Researcher: What is the starting design, and how does it sit on its target?

The target is the bacterial PhnB protein: MKIEPYLFFDGQAEEAMAFYEKALGAQREAAMRYADCPEPIPAEYMPPGGPQKILHGSLLIQGQRLMLSDGVPLESGGFRGFSLALQYDTEEQARAAFEHLSAEGRIIMPLGPTFFSPCYGMLFDRFGVQWMVMLAAESPPQA

The starting design is this minibinder: SGRPLTPAERRRLQRRLKRLKEMFREVVKALRETGSERNAVLYIRMLAMIAKFILDTERALRQ

Modeller: The structures and binding effects here all come from computational prediction, not from experiments. The binder has two helices. The first lies along the target's loop from Cys37 to Tyr45, with binder Phe24 against Cys37, Pro38, Glu39 and Leu55 of the target. The second runs from the target's Tyr45 and Val72, past its strand residues Tyr6 and Phe8, to its Ala30, Ala31 and Met32.

Researcher: What happens with methionine in place of the binder's Ala30 and glutamate in place of Arg38?

Modeller: Predicted binding is essentially unchanged. Neither position holds a steady contact with the target before or after, which may be why even a charge reversal passes unnoticed. The starting sequence remains the working design.

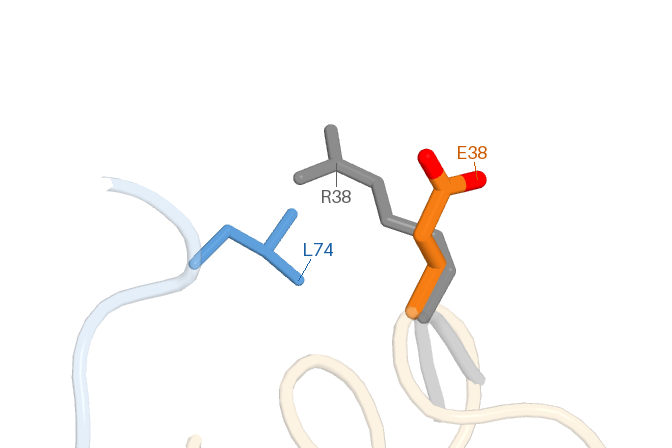
Glutamate in place of binder Arg38 beside target Leu74, with the old side chain gray, the new one orange and the target blue. The close-ups each come from a single predicted structure, whose polar contacts are dashed; the description keeps to bonds found in a majority of the models.

Researcher: And glycine in place of Arg25, with glutamate in place of Ala51?

Modeller: This variant is predicted to impair binding severely, leaving no reliable placement for the binder. Binder Arg25 lay against the target's Glu39, and Ala51 against its Met32 and Leu55. A charge among those oily side chains is probably costly, though glycine could also weaken the first helix.

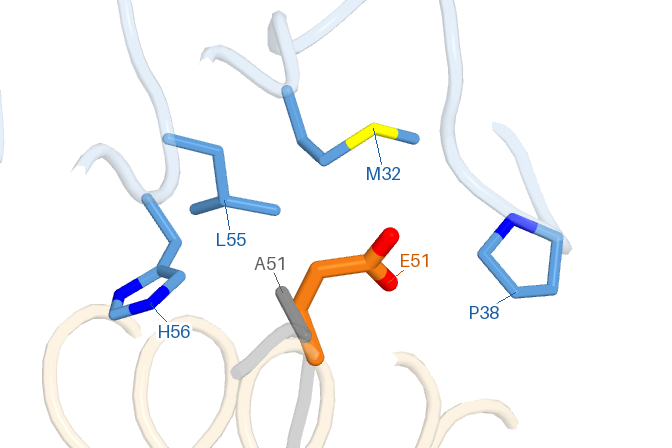
Glutamate in place of binder Ala51, with target Met32, Pro38, Leu55 and His56.

Researcher: How about tyrosine in place of Leu31 and valine in place of Ile44?

Modeller: Affinity is expected to fall. Binder Tyr31 keeps the target's Tyr45 but loses Pro42. Ile44 rested on the target's Tyr45 and Gly71, which the shorter valine only grazes. Binder Phe24 gains target Ile41, apparently too little to offset the looser fit.

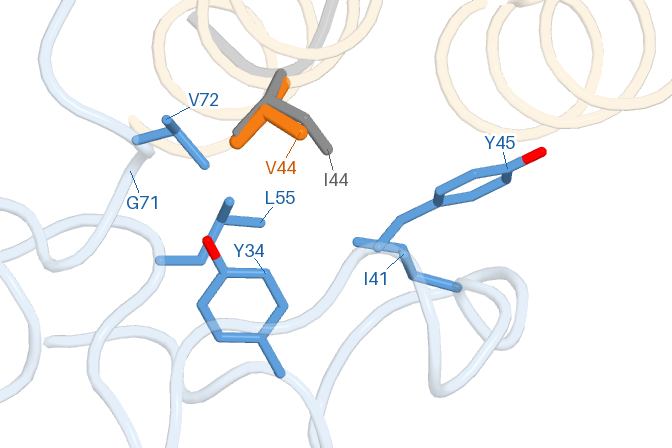
Valine in place of binder Ile44, with target Tyr34, Tyr45, Gly71 and Val72.

Researcher: Suppose there is tryptophan in place of Ile44 and tyrosine in place of Ala51?

Modeller: That is predicted to impair binding greatly, and no dependable arrangement of the complex emerges. Both original side chains sat directly against the target, so the large rings may lack room. Either could be responsible.

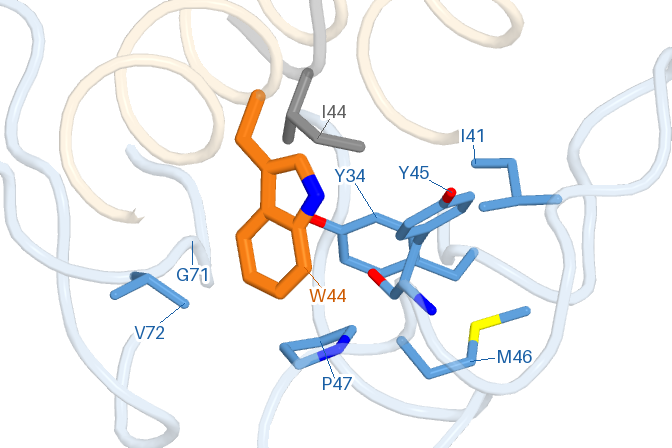
Tryptophan in place of binder Ile44, with target Tyr34, Ile41, Tyr45 and Val72.

Researcher: What about lysine in place of Arg25 and serine in place of Arg45?

Modeller: The pair is expected to reduce affinity. Binder Lys25 still meets the target's Glu39. Arg45 stretched across the target's Phe8 and Leu74, whereas serine merely brushes Val72, so that lost coverage is the likelier cause.

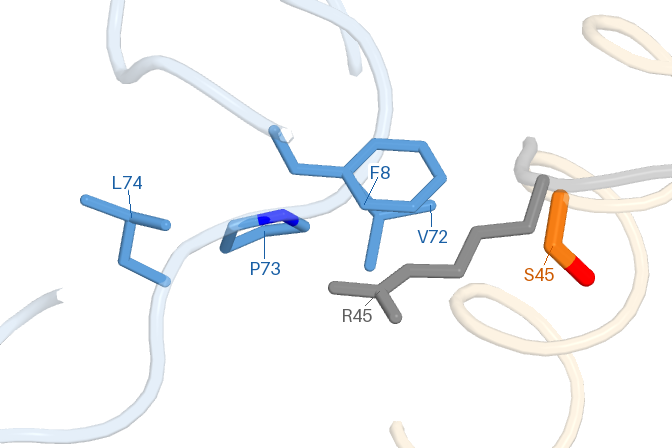
Serine in place of binder Arg45, with target Phe8, Val72, Pro73 and Leu74.

Researcher: And glutamate in place of Met23, with glycine in place of Lys52?

Modeller: This is predicted to improve binding. Binder position 23 has no lasting target contact either way. Lys52 leaned on the target's His56 and Met67, while glycine hardly reaches His56. However, the backbone of binder Ala48 now hydrogen-bonds to that histidine, and binder Asp56 forms a salt bridge with target Arg65. Removing the long side chain may let the helix settle closer. Both substitutions enter the working design.

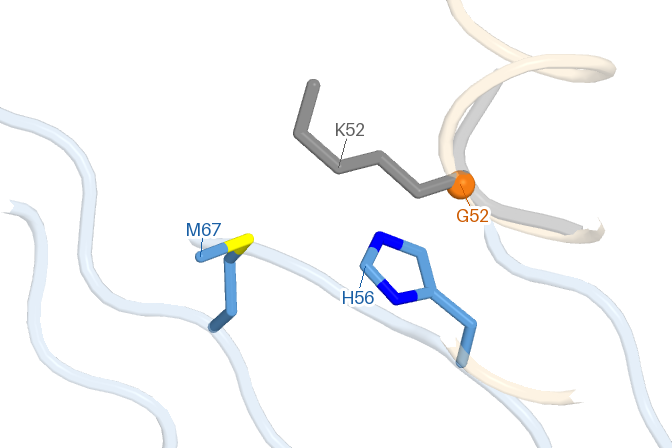
Glycine in place of binder Lys52, with target His56 and Met67.

Researcher: What comes of asparagine in place of Val41 and phenylalanine in place of Leu47?

Modeller: They are predicted to impair binding. Binder Asn41 keeps valine's contact with target Leu74, though a polar amide is a poorer partner for leucine. Phe47 adds the target's Leu55 to its Ile41. Binder Phe24 also gains Ile41, but Arg32 loses target Pro42. The contacts don't single out a cause.

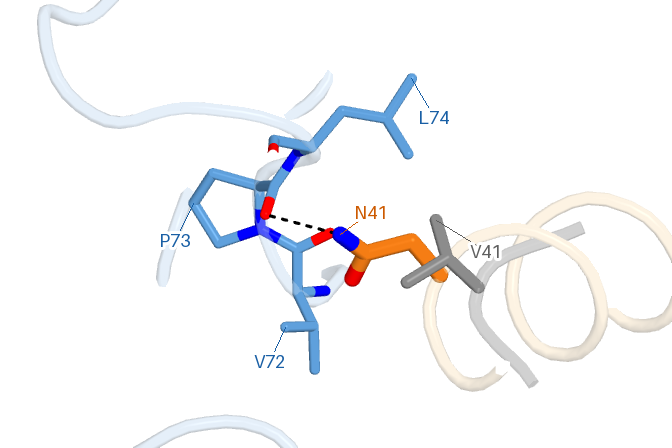
Asparagine in place of binder Val41, with target Val72, Pro73 and Leu74.

Researcher: What of aspartate in place of Asn39 and lysine in place of Ala48?

Modeller: This variant is expected to enhance affinity. Binder position 39 stays clear of the target. Ala48 touched the target's Leu55 and bonded through its backbone to His56. Lysine keeps both, extends along Phe8 and Ser69, and hydrogen-bonds to Tyr34, Ser69 and the backbone of Leu55, Asp70 and Gly71, all on the target. Its amino group seems well suited to this oxygen-lined pocket. Binder Arg32 also gains target Glu39. The working design takes both substitutions.

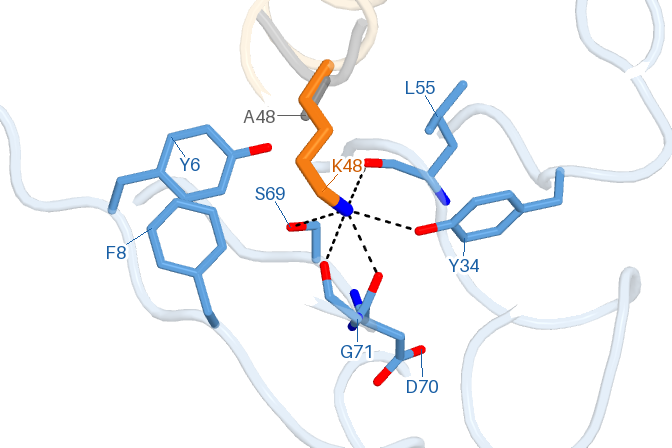
Lysine in place of binder Ala48, with target Phe8, Tyr34, Leu55, Ser69, Asp70 and Gly71.

Researcher: How does alanine in place of Lys48 fare with methionine in place of Gly52?

Modeller: A large drop in affinity is expected. Binder Ala48 retains only the target's Leu55, with the hydrogen bonds gone, and Arg32 leaves target Glu39. Binder Met52 presses on target His56, possibly holding the helix away.

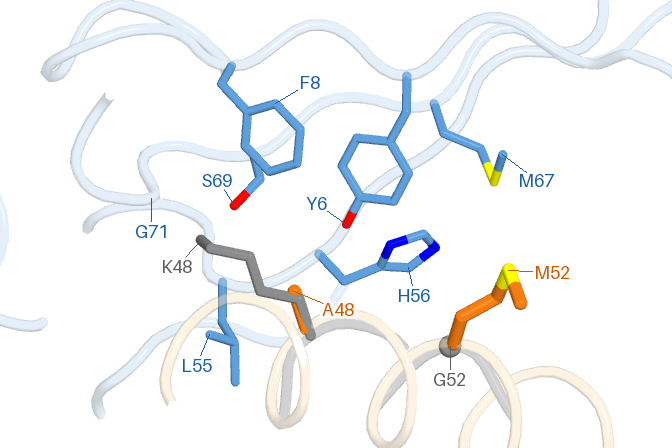
Alanine in place of binder Lys48 and methionine in place of Gly52, with target Phe8, Leu55, His56 and Met67.

Researcher: And alanine in place of both Lys48 and Gly52?

Modeller: This is predicted to impair binding, though less severely. Binder Ala48 only skims the pocket, and Ala52 rests on target His56. Binder Arg32, Met49 and Asp56 lose the target's Glu39, Tyr6 and Arg65 respectively. This variant and the previous one differ only at position 52, so methionine is the costlier residue there, presumably through bulk.

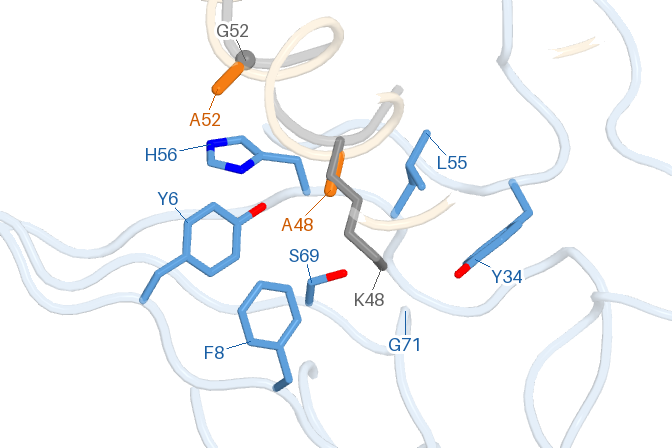
Alanine in place of binder Lys48 and Gly52, with target Tyr6, Leu55, His56 and Ser69.

Researcher: What about alanine in place of Val28 and valine in place of the binder's Leu55?

Modeller: Together they are expected to reduce affinity. Binder Ala28 still touches target Glu39. The leucine spanned the target's Ala30, Ala31 and Met32, but valine reaches only Met32, which suggests that this patch needs a longer side chain.

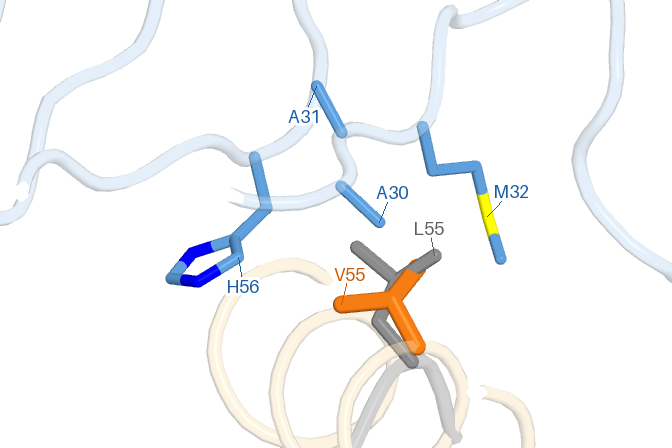
Valine in place of binder Leu55, with target Ala30, Ala31 and Met32.

Researcher: And proline in place of Ala40, with lysine in place of Arg59?

Modeller: No real change in binding is predicted. Binder Pro40 sits on target Tyr45 as alanine did, and proline is often tolerated near the start of a helix. Lys59 keeps the salt bridge that arginine makes with target Glu29 and avoids the like charge of target Arg65. Meanwhile, binder Arg32 loses target Glu39, and Lys48 its bond to target Gly71. Neither substitution is kept.

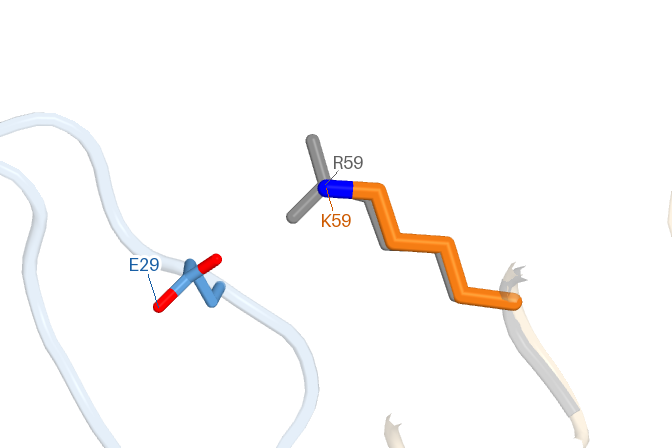
Lysine in place of binder Arg59, with target Glu29.

Researcher: What happens with isoleucine in place of the binder's Leu55 and leucine in place of Arg59?

Modeller: The variant is predicted to impair binding. Isoleucine covers the same target patch as leucine. Binder Leu59 touches target Ala30 but cannot form the salt bridge with Glu29, a plausible reason for the decline. Binder Lys48 also loses its bond to target Gly71.

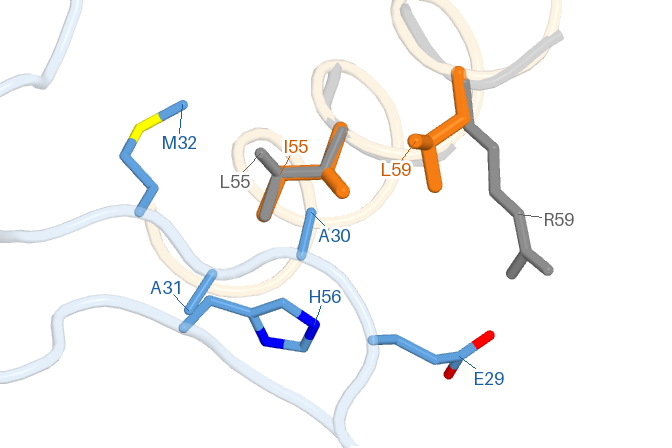
Isoleucine in place of binder Leu55 and leucine in place of Arg59, with target Glu29, Ala30, Ala31 and Met32.

Researcher: And aspartate in place of both Leu42 and Phe53?

Modeller: These substitutions are expected to enhance affinity. The contacts don't explain it: neither binder position steadily touches the target, and Lys48 loses its bond to target Gly71. Trading hydrophobic side chains for negative ones might suit this strongly positive binder, but that is conjecture. Both join the working design.

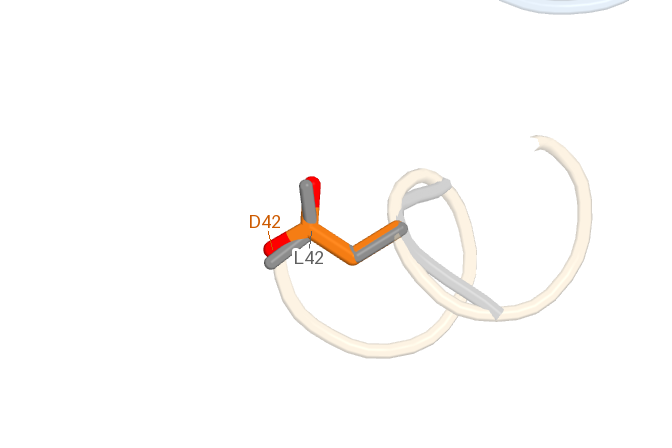
Aspartate in place of binder Leu42, with no target residue near enough to show.

Researcher: How about tyrosine in place of Val28 and methionine in place of the binder's Leu55?

Modeller: Affinity is expected to fall sharply. Binder Tyr28 reaches beyond target Glu39 to Pro40 and Ile41, hydrogen-bonding to the Pro40 backbone, and Met55 adds target His56 to leucine's patch. Yet binder Lys21 loses target Pro38, while Phe24 and Arg25 lose Glu39. The ring may wedge the first helix off the loop.

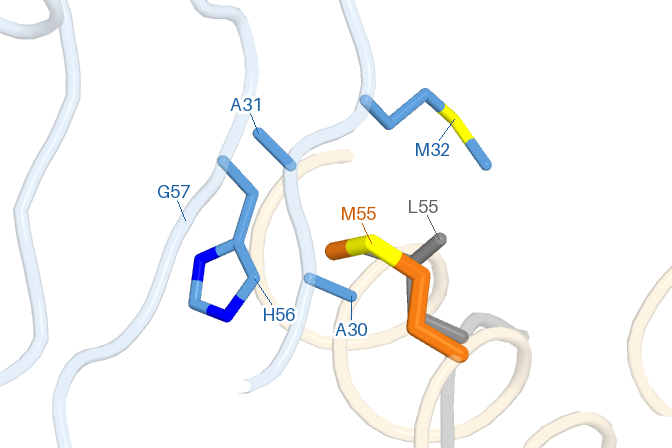
Methionine in place of binder Leu55, with target Ala30, Ala31, Met32 and His56.

Researcher: What does arginine in place of Lys21 do alongside tyrosine in place of Phe24?

Modeller: It is predicted to impair binding. Binder Arg21 has only a glancing contact with target Pro38, where lysine lay firmly. Tyr24 keeps all of phenylalanine's partners, and binder Ile44 gains target Pro73. The looser hold on Pro38 or the added hydroxyl could be at fault.

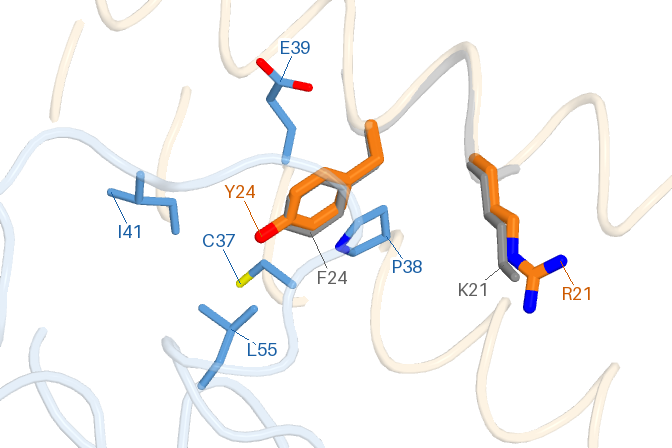
Tyrosine in place of binder Phe24 and arginine in place of Lys21, with target Cys37, Pro38, Glu39 and Leu55.

Researcher: And tyrosine in place of Phe24 with glutamine in place of Arg25?

Modeller: This too is expected to reduce affinity. Both binder positions keep their partners, although Gln25 offers target Glu39 no positive charge, and binder Lys21 slips off target Pro38. Both tyrosine variants weaken that proline contact, so the hydroxyl may be unwelcome, but it never appears as a lone substitution.

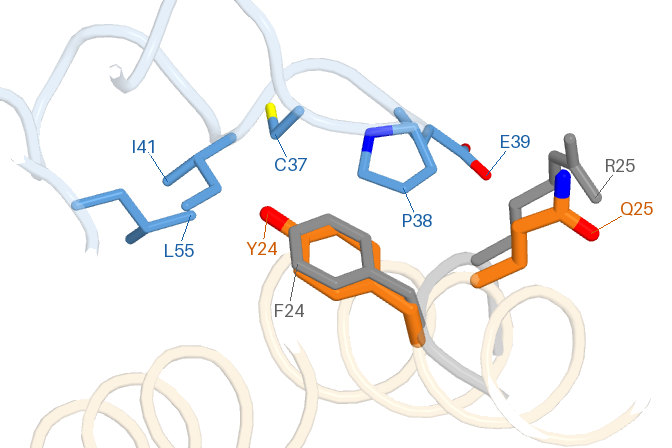
Tyrosine in place of binder Phe24 and glutamine in place of Arg25, with target Cys37, Pro38, Glu39 and Leu55.

Researcher: What about phenylalanine in place of Ala51 and tyrosine in place of the binder's Leu55?

Modeller: The pair is predicted to impair binding heavily. Binder Phe51 adds the target's Asp36, Cys37 and Pro38 to alanine's contacts, while Tyr55 loses target Ala31. Binder Arg45 gains target Phe8, but Lys21, Phe24 and Ile54 lose the target's Pro38, Leu55 and Met32 respectively. The rings seem to displace their neighbours.

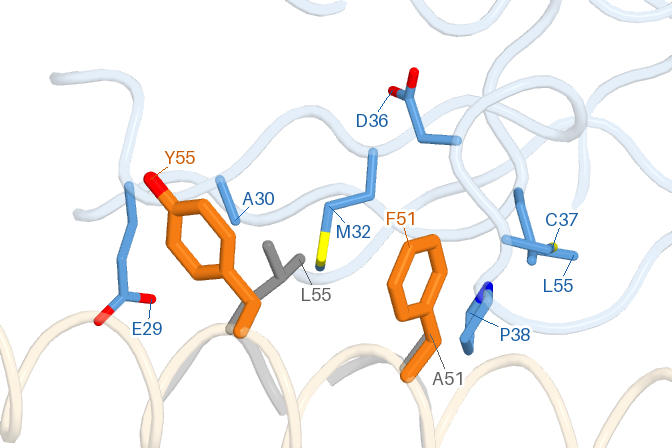
Phenylalanine in place of binder Ala51 and tyrosine in place of Leu55, with target Ala30, Met32, Cys37, Pro38 and Leu55.

Researcher: And glutamine in place of Arg19, with alanine in place of Lys48?

Modeller: Lower affinity is expected. Binder position 19 has no stable target contact in either form. Ala48 keeps target Leu55 and the backbone bond to His56, and binder Arg45 gains target Phe8, but lysine's side-chain hydrogen bonds vanish. With Gly52 intact, this points more directly to the lysine's value.

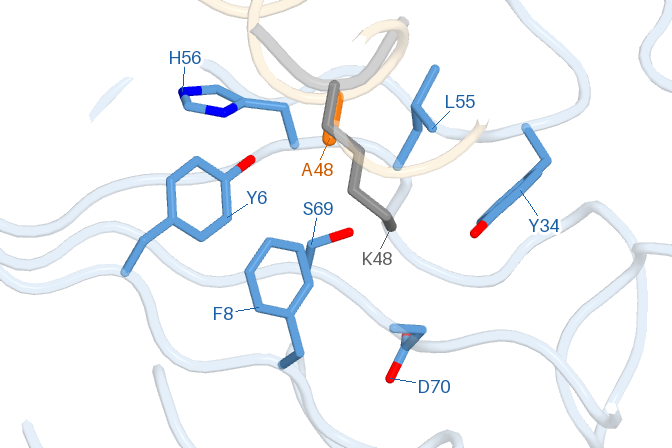
Alanine in place of binder Lys48, with target Phe8, Tyr34, Leu55, Ser69 and Asp70.

Researcher: Which design comes out best overall?

Modeller: The working design with Glu23, Asp39, Asp42, Lys48, Gly52 and Asp53. It is predicted to improve binding greatly over the start, with a confidently modelled interface.

Its sequence is: SGRPLTPAERRRLQRRLKRLKEEFREVVKALRETGSERDAVDYIRMLKMIAGDILDTERALRQ

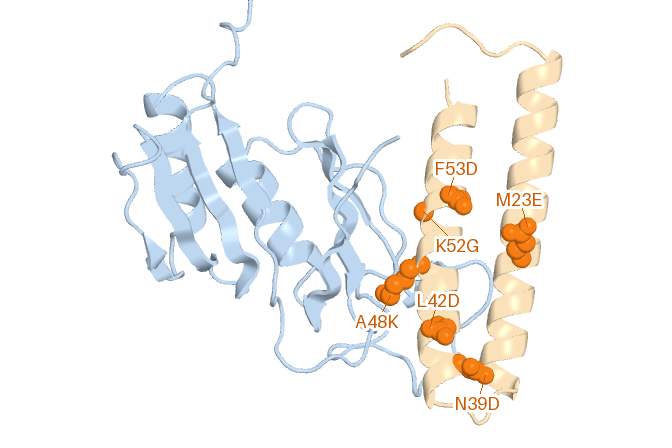
The final complex, with the target pale blue, the binder pale orange and the side chains that differ from the start as orange spheres.

Researcher: So what does this target want from a binder?

Modeller: The predictions favor lysine at binder position 48, reaching the pocket around the target's Tyr34 and Ser69, with glycine at 52 and alanine at 51 where space seems tight. They favor medium-sized hydrophobic residues at 31, 41, 44 and 47, and leucine at 55 across the target's Ala30 to Met32. Along the target's Pro38 and Glu39, they favor binder Lys21, Phe24, Arg25 and a compact Val28. Binder Arg32, Asp56 and a positive residue at 59 pair with the target's Glu39, Arg65 and Glu29, and a long side chain seems useful at 45. Acidic residues away from the interface accompany every predicted gain, for uncertain reasons.

Since the substitutions come in pairs, individual effects remain inferences. Still, the predictions argue against large rings at binder positions 28, 44 and 51, glutamate at 51, bulk at 52, and shortening 44, 45, 48 or 55. A bigger side chain that gains contacts while dislodging its neighbours appears to be a poor trade.